# Mutating a minibinder against glycine cleavage system H protein

The target was the glycine cleavage system H protein of Synechocystis sp.

Target sequence: MELEHPDDLYYLDSHEYVRFDGETATIGLSAFAVDELGDIVFVELPEEGDKVEFEQSMGAVESVKAASDLYSPVTGTVIEKNSALEDQPELLNQDPYGEEGWLIKVRLDDVEDAKEGLMAAGDYRATLETGD

Starting binder: PPRRFDVELERFPLPDGIGVISRYHVYRPEFIDELLAILRRIFPDGLVFQEGNVIIAIVRDEDLPR

Co-folded model of the target and the binder:
């Protein structure tokens, strides 16, 4: 996997990303996180209608060699979950940034403050070079 | 926790390579049969068995996904 981290995304240090689109946001895992996990076998996501809160655990991702909690990069209400990941978790490995590998979509509680605490892509990439 | 399991890996030498013991500590027992089936499909040449809430897979290092 080529580890690209798109410039238009925002990131948590736990490697979840956000793509903002007006009052909504698409949440996924960065290519770095997916590469570290290896082949993913289960993804546990919040249900549509659930609340998610900034930096709070909202689910899990599990592979044959590692398991990790998912933390929400935003605060809001889940409007869509990627149900394809229930049957085909490998889509997350194949297409982390695209139409198949996203995790959830969220209606933001506060659009104006949604980027607070997130890293822009340049800062996120810098953390990967200094972190082990 | 939201995770269905934690996993620990331990490598050991074999005469012709490296083996791996993987221990899947399953938090919610209802997922044991599903995880067994998945692991047996991923590791068809591996030894995969259950002891209580732990699934043990003994495989070759080259058979691990990345």
């Amino acid at each position: 996997m080529e580890l690209e981290h798109p410039d238009d995304l925002y990131y948590l240090d736990s490697h979840e990303y956000v793509r903002f689109d007006g009052e909504t946001a698409t949440i996924g895992l960065s290519a770095f996180a997916v590469d570290e996990l290896g082949d993913i076998v289960f993804v546990e996501l919040p249900e549509e209608g659930d609340k998610v809160e900034f930096e709070q655990s909202m689910g899990a991702v599990e592979s044959v060699k590692a398991a990790s909690d998912l933390y929400s990069p935003v605060t809001g209400t889940v409007i869509e979950k990627n149900s394809a990941l229930e049957d085909q978790p490998e889509l997350l490995n194949q297409d982390p940034y695209g139409e198949e590998g996203w995790l959830i979509k969220v209606r933001l509680d506060d659009v104006e403050d949604a980027k607070e605490g997130l890293m822009a892509a340049g800062d996120y990439r810098a953390t990967l070079e200094t972190g082990d | 926790p939201p995770r269905r399991f934690d996993v620990e890996l331990e490598r050991f030498p074999l005469p012709d390579g490296i083996g791996v013991i993987s221990r899947y500590h399953v938090y919610r027992p209802e997922f044991i049969d599903e995880l067994l089936a998945i692991l047996r499909r991923i590791f068809p040449d591996g030894l995969v068995f259950q002891e209580g809430n732990v699934i043990i897979a003994i495989v070759r290092d080259e058979d691990l996904p990345r």

Every structure and binding outcome described here was predicted by computation, not measured.

## I42R

In the starting binder, I42 on helix 1 only grazed target V41 and V64. The complex with the binder bearing I42R was predicted to be far tighter, and this mutant became the running best. R42 formed a salt bridge with target D39, while binder F43 and P65 gained contacts with target V64 and G38, respectively. Turning an underused hydrophobic side chain into a partner for an acidic residue probably drove the gain.

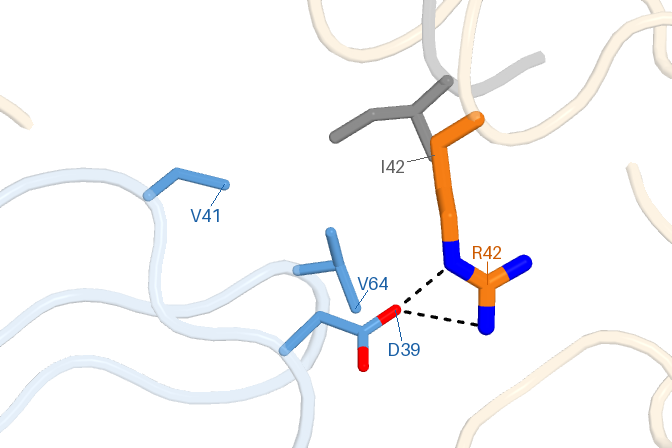
I42R with target D39, V41 and V64, showing the old side chain in gray, the new in orange and target residues in blue. Each close-up shows one of several predicted models, with close polar atoms joined by dashes; only those that persist from model to model count as bonds in the text.

## I58L and P65N

Binder I58, on strand 4, had no lasting target contact; P65, on helix 2, lay against target G38, D39 and V64 and made a backbone hydrogen bond to K65. Relative to the running best, the double mutant was predicted to bind better, and both mutations were carried forward. L58 stayed off the target, N65 hydrogen-bonded to target K65, and binder L64 settled against target V64 and K65, although binder R66 lost its bond to K65. The changes around helix 2 seemed the likelier cause, but neither mutation was tested alone.

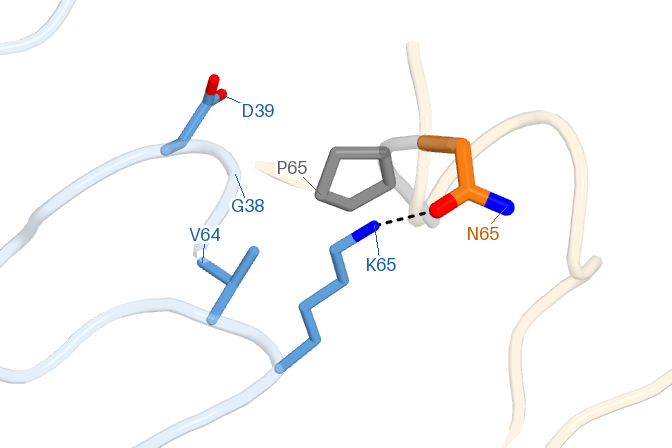
P65N with target G38, D39, V64 and K65.

## L64F

Binder L64, on helix 2, rested against target V64 and K65. The L64F variant was predicted to engage the target less strongly than the running best did. Phenylalanine touched the same residues, but hydrogen bonds from binder F5 to target E62 and binder N65 to target K65 disappeared. The bulkier ring may have shifted the fit.

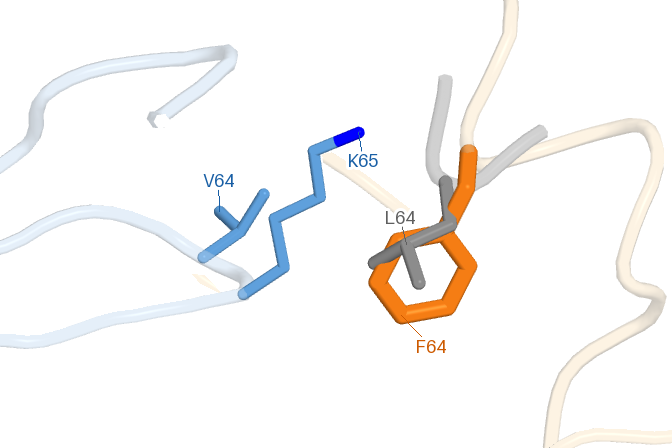
L64F with target V64 and K65.

## S22V

Binder S22, on strand 2, made no consistent contact with the target. The modelled complex bearing S22V was tighter, making it the new running best. V22 only brushed target V64. Binder R4 gained a salt bridge with target E62, while binder R3 and F5 each lost an interaction with E62, and binder L9 left target K65. These contacts did not clearly explain the gain; valine's preference for strands may have helped.

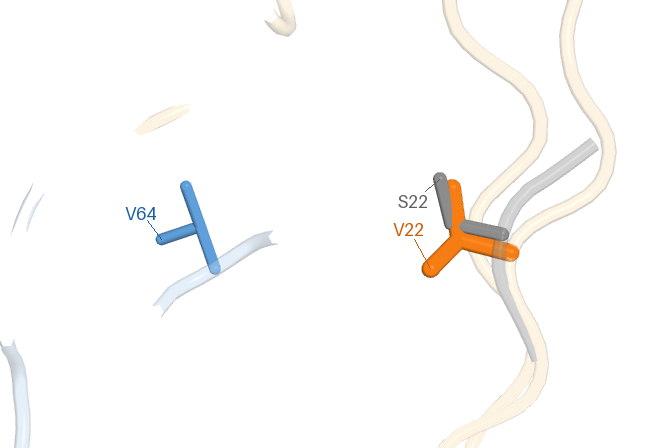
S22V with target V64.

## L35I

Binder L35, on helix 1, lightly touched target F42. Relative to the running best, L35I was expected to bind worse. I35 had no stable target contact, and despite new contacts near the binder's ends, the salt bridge from binder R4 to target E44 was lost. Isoleucine branches close to the backbone and perhaps suited this helix less well.

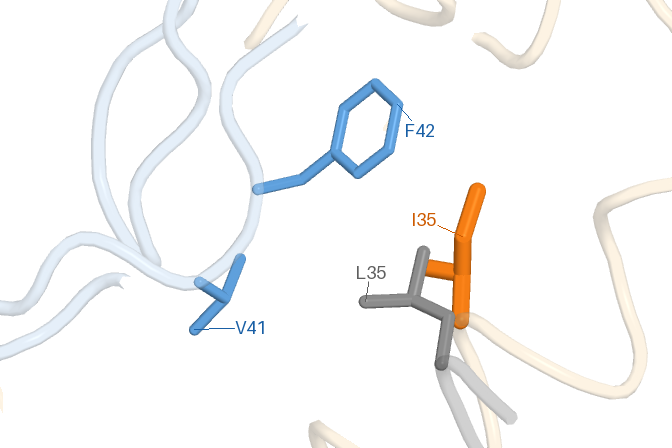
L35I with target V41 and F42.

## F43S

Binder F43, in a loop, leaned on target V64. The F43S variant engaged the target far less strongly in the prediction than the running best did. Serine lost that contact, and although binder R42 now touched target V64, it apparently could not replace a large hydrophobic ring.

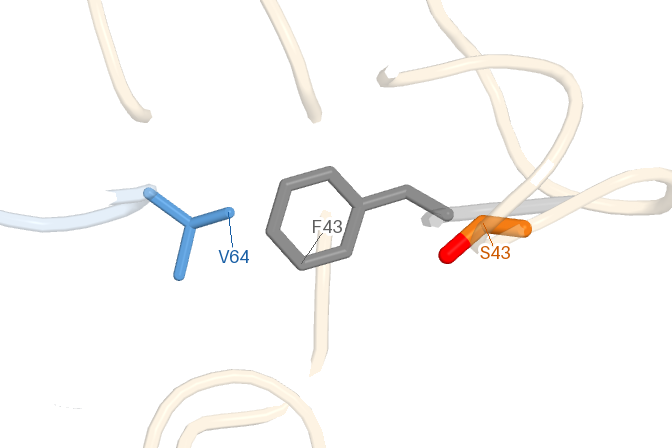
F43S with target V64.

## Y24F and I38Y

Binder Y24, on strand 2, touched target V64 and hydrogen-bonded to its backbone, while I38, on helix 1, covered target V41 and F42. The complex bearing both mutations was computed to be far looser than with the running best. F24 still touched V64 but lacked the hydrogen-bonding hydroxyl, and Y38 kept V41 but lost F42. Either loss could have been responsible.

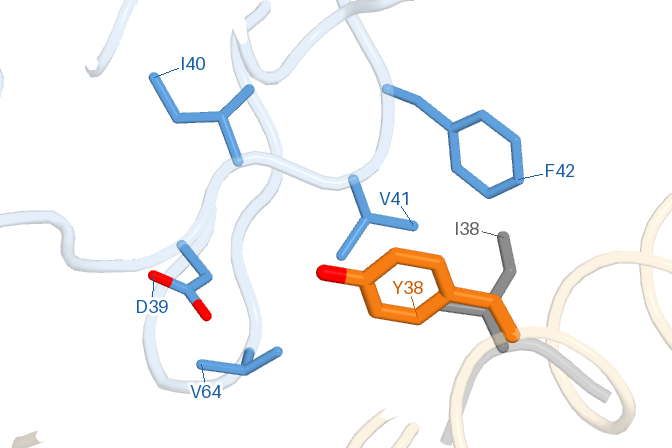
I38Y with target D39, I40, V41, F42 and V64.

## L39R

Binder L39, on helix 1, made only glancing contact with target V64. Relative to the running best, L39R was predicted to bind far worse. The mutant could not be placed reliably on the target, so contacts offered no explanation. A charge here may have disrupted hydrophobic packing that supported the helix.

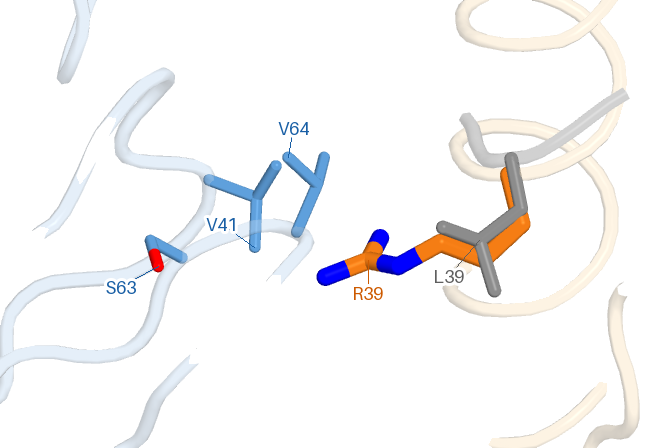
L39R laid onto the earlier design's pose, with target V41, S63 and V64.

## E34S

Binder E34, on helix 1, lay against target F42. The E34S variant was expected to engage the target about as strongly as the running best did, and was not kept. Serine scarcely reached F42, suggesting that this contact contributed little.

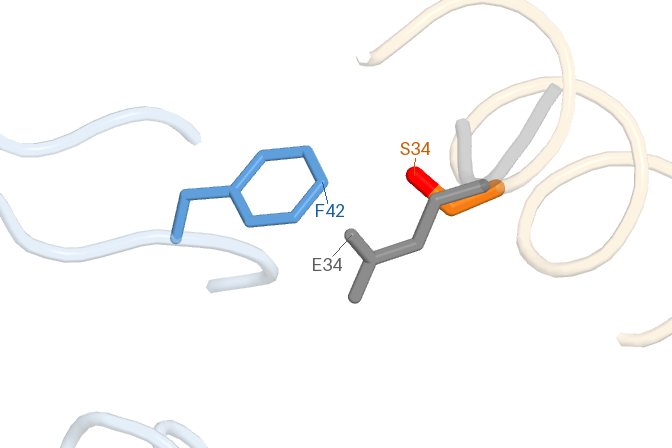
E34S with target F42.

## R3D and R28I

Both binder arginines sat in loops: R3 lay across target A60, A67 and S68 and paired with D69, while R28 paired with target E44. The predicted complex with the double mutant was far looser than with the running best. D3 brought negative charge near target E62 and D69, I28 left the target, and binder R4 lost its salt bridge with E62. Charge repulsion was a plausible cause, though the two mutations were not separated here.

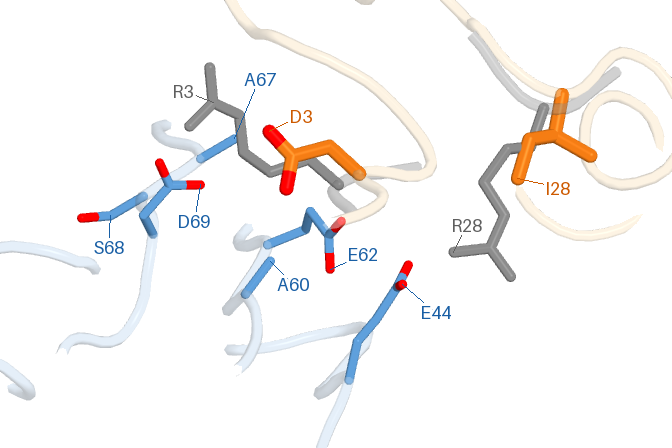
R3D and R28I with target E44, A60, E62, A67, S68 and D69.

## F43L

The ring of binder F43 rested on target V64. Relative to the running best, F43L was computed to bind worse. Leucine did not hold that contact, and salt bridges from binder R4 to target E62 and binder R28 to target E44 were lost. The penalty was smaller than with serine, suggesting that hydrophobicity helped but the ring's size or shape also mattered.

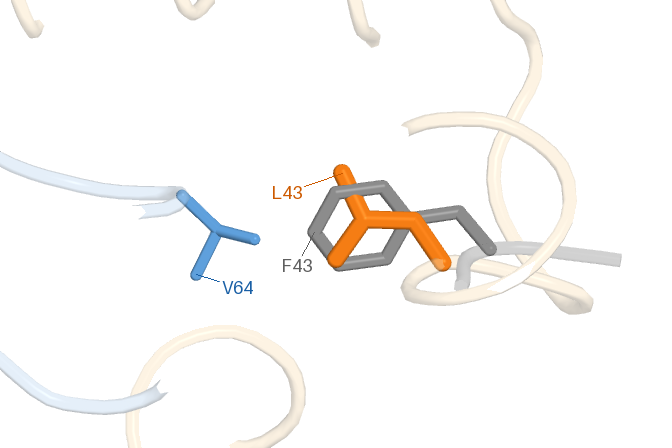
F43L with target V64.

## R3N and N65R

Binder R3 paired with target D69 and covered A60, A67 and S68; binder N65 hydrogen-bonded to target K65. The double mutant was predicted to engage the target far less strongly than the running best did. N3 merely skimmed its patch, without a salt bridge, and R65 made no lasting contact, perhaps repelled by the positive K65. The loss could not be assigned to either mutation alone.

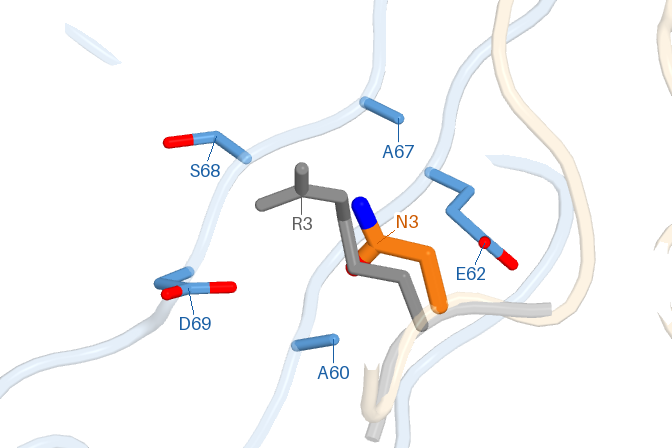
R3N with target A60, E62, A67, S68 and D69.

## R28M

Binder R28 formed a salt bridge from its loop to target E44. The modelled complex bearing R28M was about as tight as with the running best, which stayed unchanged. M28 lost touch with the target, while binder R66 gained a salt bridge with target D39. The R28 bridge thus seemed dispensable, pointing to R3D as the likelier problem in the R3D and R28I mutant.

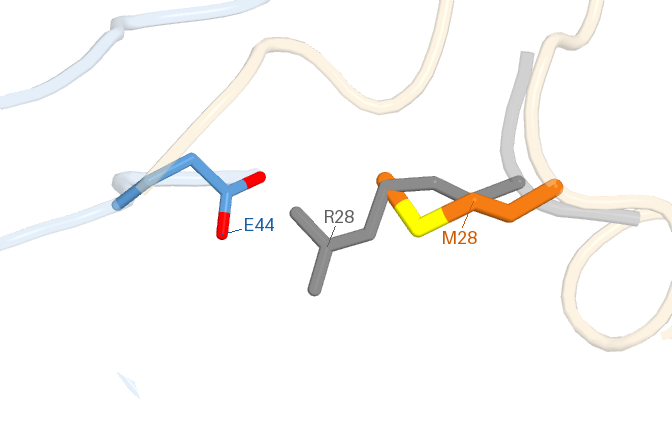
R28M with target E44.

## Y24M

Binder Y24 both pressed against target V64 and hydrogen-bonded to its backbone. Relative to the running best, Y24M was predicted to bind far worse. Methionine kept the packing but not the hydrogen bond; binder I38 also lost target F42, and binder L64 lost target V64. Both replacements tried here removed the hydroxyl, suggesting that its bond helped seat the binder.

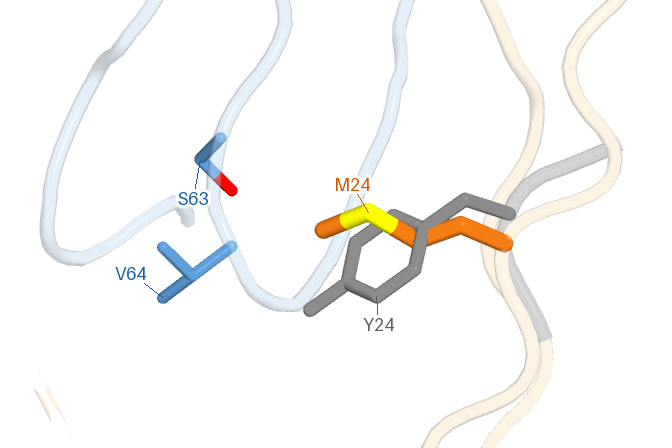
Y24M with target S63 and V64.

## R4F

Binder R4, in a loop, touched target F42, formed salt bridges with E44 and E62, and made a backbone hydrogen bond to E62. The R4F variant was expected to engage the target less strongly than the running best did. Phenylalanine touched all three residues and kept the backbone bond, but could not form salt bridges. Packing alone apparently did not replace charge pairing.

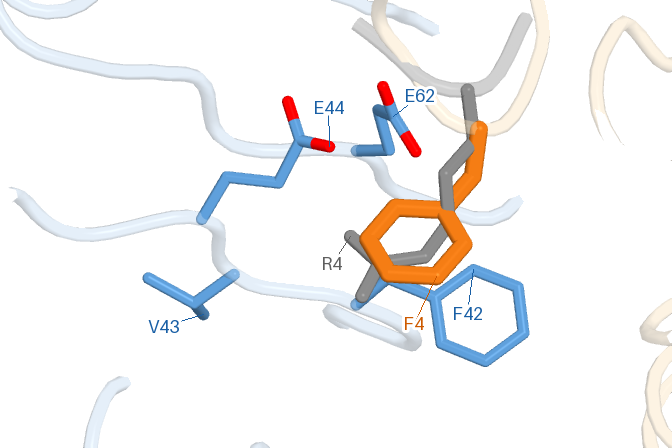
R4F with target F42, V43, E44 and E62.

## I38A and R42V

On binder helix 1, I38 covered target V41 and F42, and R42 paired with target D39. The computed complex bearing both mutations was far looser than with the running best. A38 reached only V41, and V42 touched target D39 and V64 without a salt bridge. Lost hydrophobic bulk and lost charge could both have contributed.

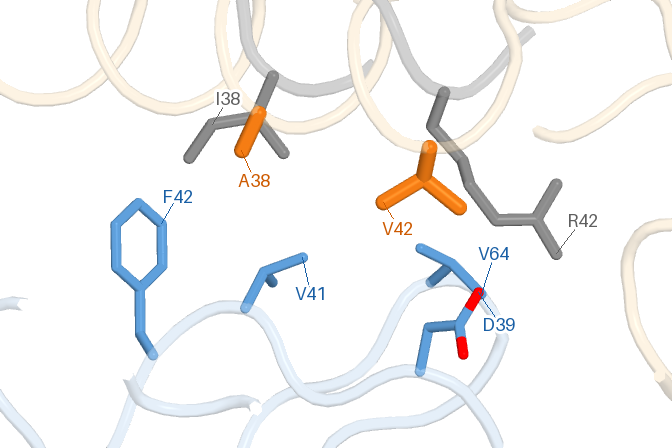
R42V and I38A with target D39, V41, F42 and V64.

## R42N

Here binder R42, the partner of target D39, was changed alone. Relative to the running best, R42N was predicted to bind worse. N42 rested on target V64 instead, and binder R4 lost its salt bridge with target E62. The short, neutral side chain probably lacked the reach and charge that suited D39.

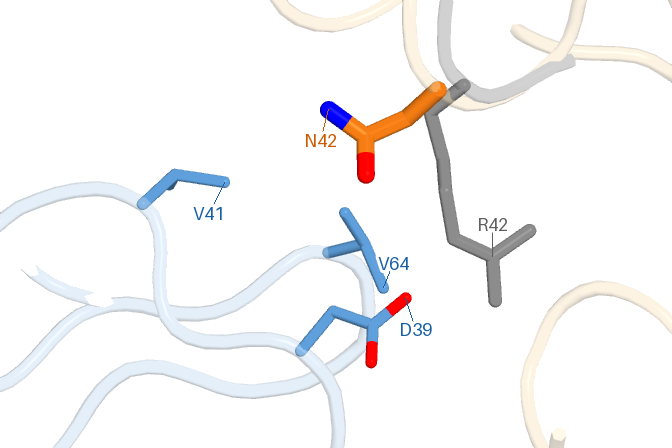
R42N with target D39, V41 and V64.

## R42G

This mutation removed the binder side chain that paired with target D39. In the prediction, the R42G variant engaged the target less strongly than the running best did. G42 had no lasting target contact. The missing salt bridge was again the likely reason, and glycine may also have loosened helix 1.

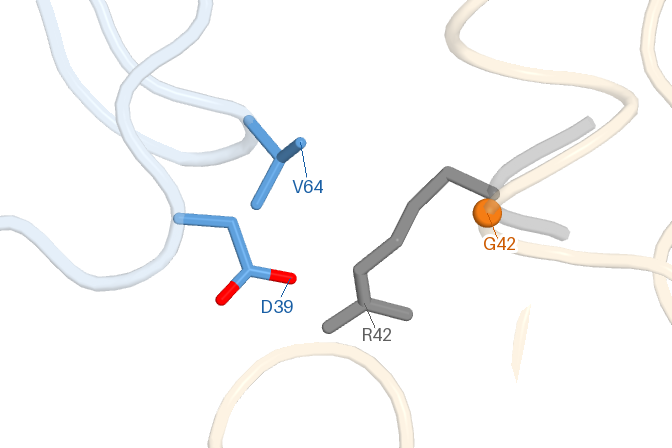
R42G with target D39 and V64.

## What this target wants from a binder

The best design carried I42R, I58L, P65N and S22V. It was predicted to bind far better than the starting binder, with a confidently modelled interface.

Final binder: PPRRFDVELERFPLPDGIGVIVRYHVYRPEFIDELLAILRRRFPDGLVFQEGNVIIALVRDEDLNR

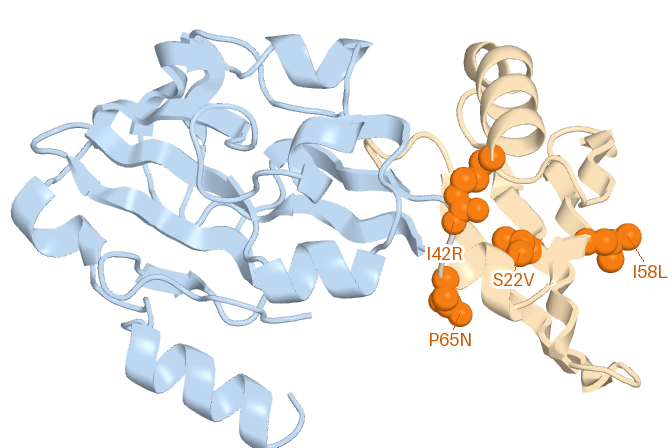
The final complex, with the target in pale blue, the binder in pale orange and side chains that differ from the start as orange spheres.

The predictions favored arginines facing the target's acidic residues: binder R42 at D39, R4 at E44 and E62, and probably R3 at D69, although R3 was changed only in double mutants. Around target V64, they favored an aromatic ring at binder position 43, leucine at 64 and a hydrogen-bonding tyrosine at 24, with valine nearby at 22. Hydrophobic binder F5 and I38 covered target V41 and F42, and neutral, polar N65 bonded to target K65. Binder positions 28 and 34 each tolerated a substitution.

The predictions disfavored removing the key positive charges, placing an acid near target E62 and D69, replacing the rings at binder positions 24 and 43, or enlarging binder L64 to phenylalanine. They also favored keeping binder L35 and L39, which appeared to matter even though they hardly touched the target.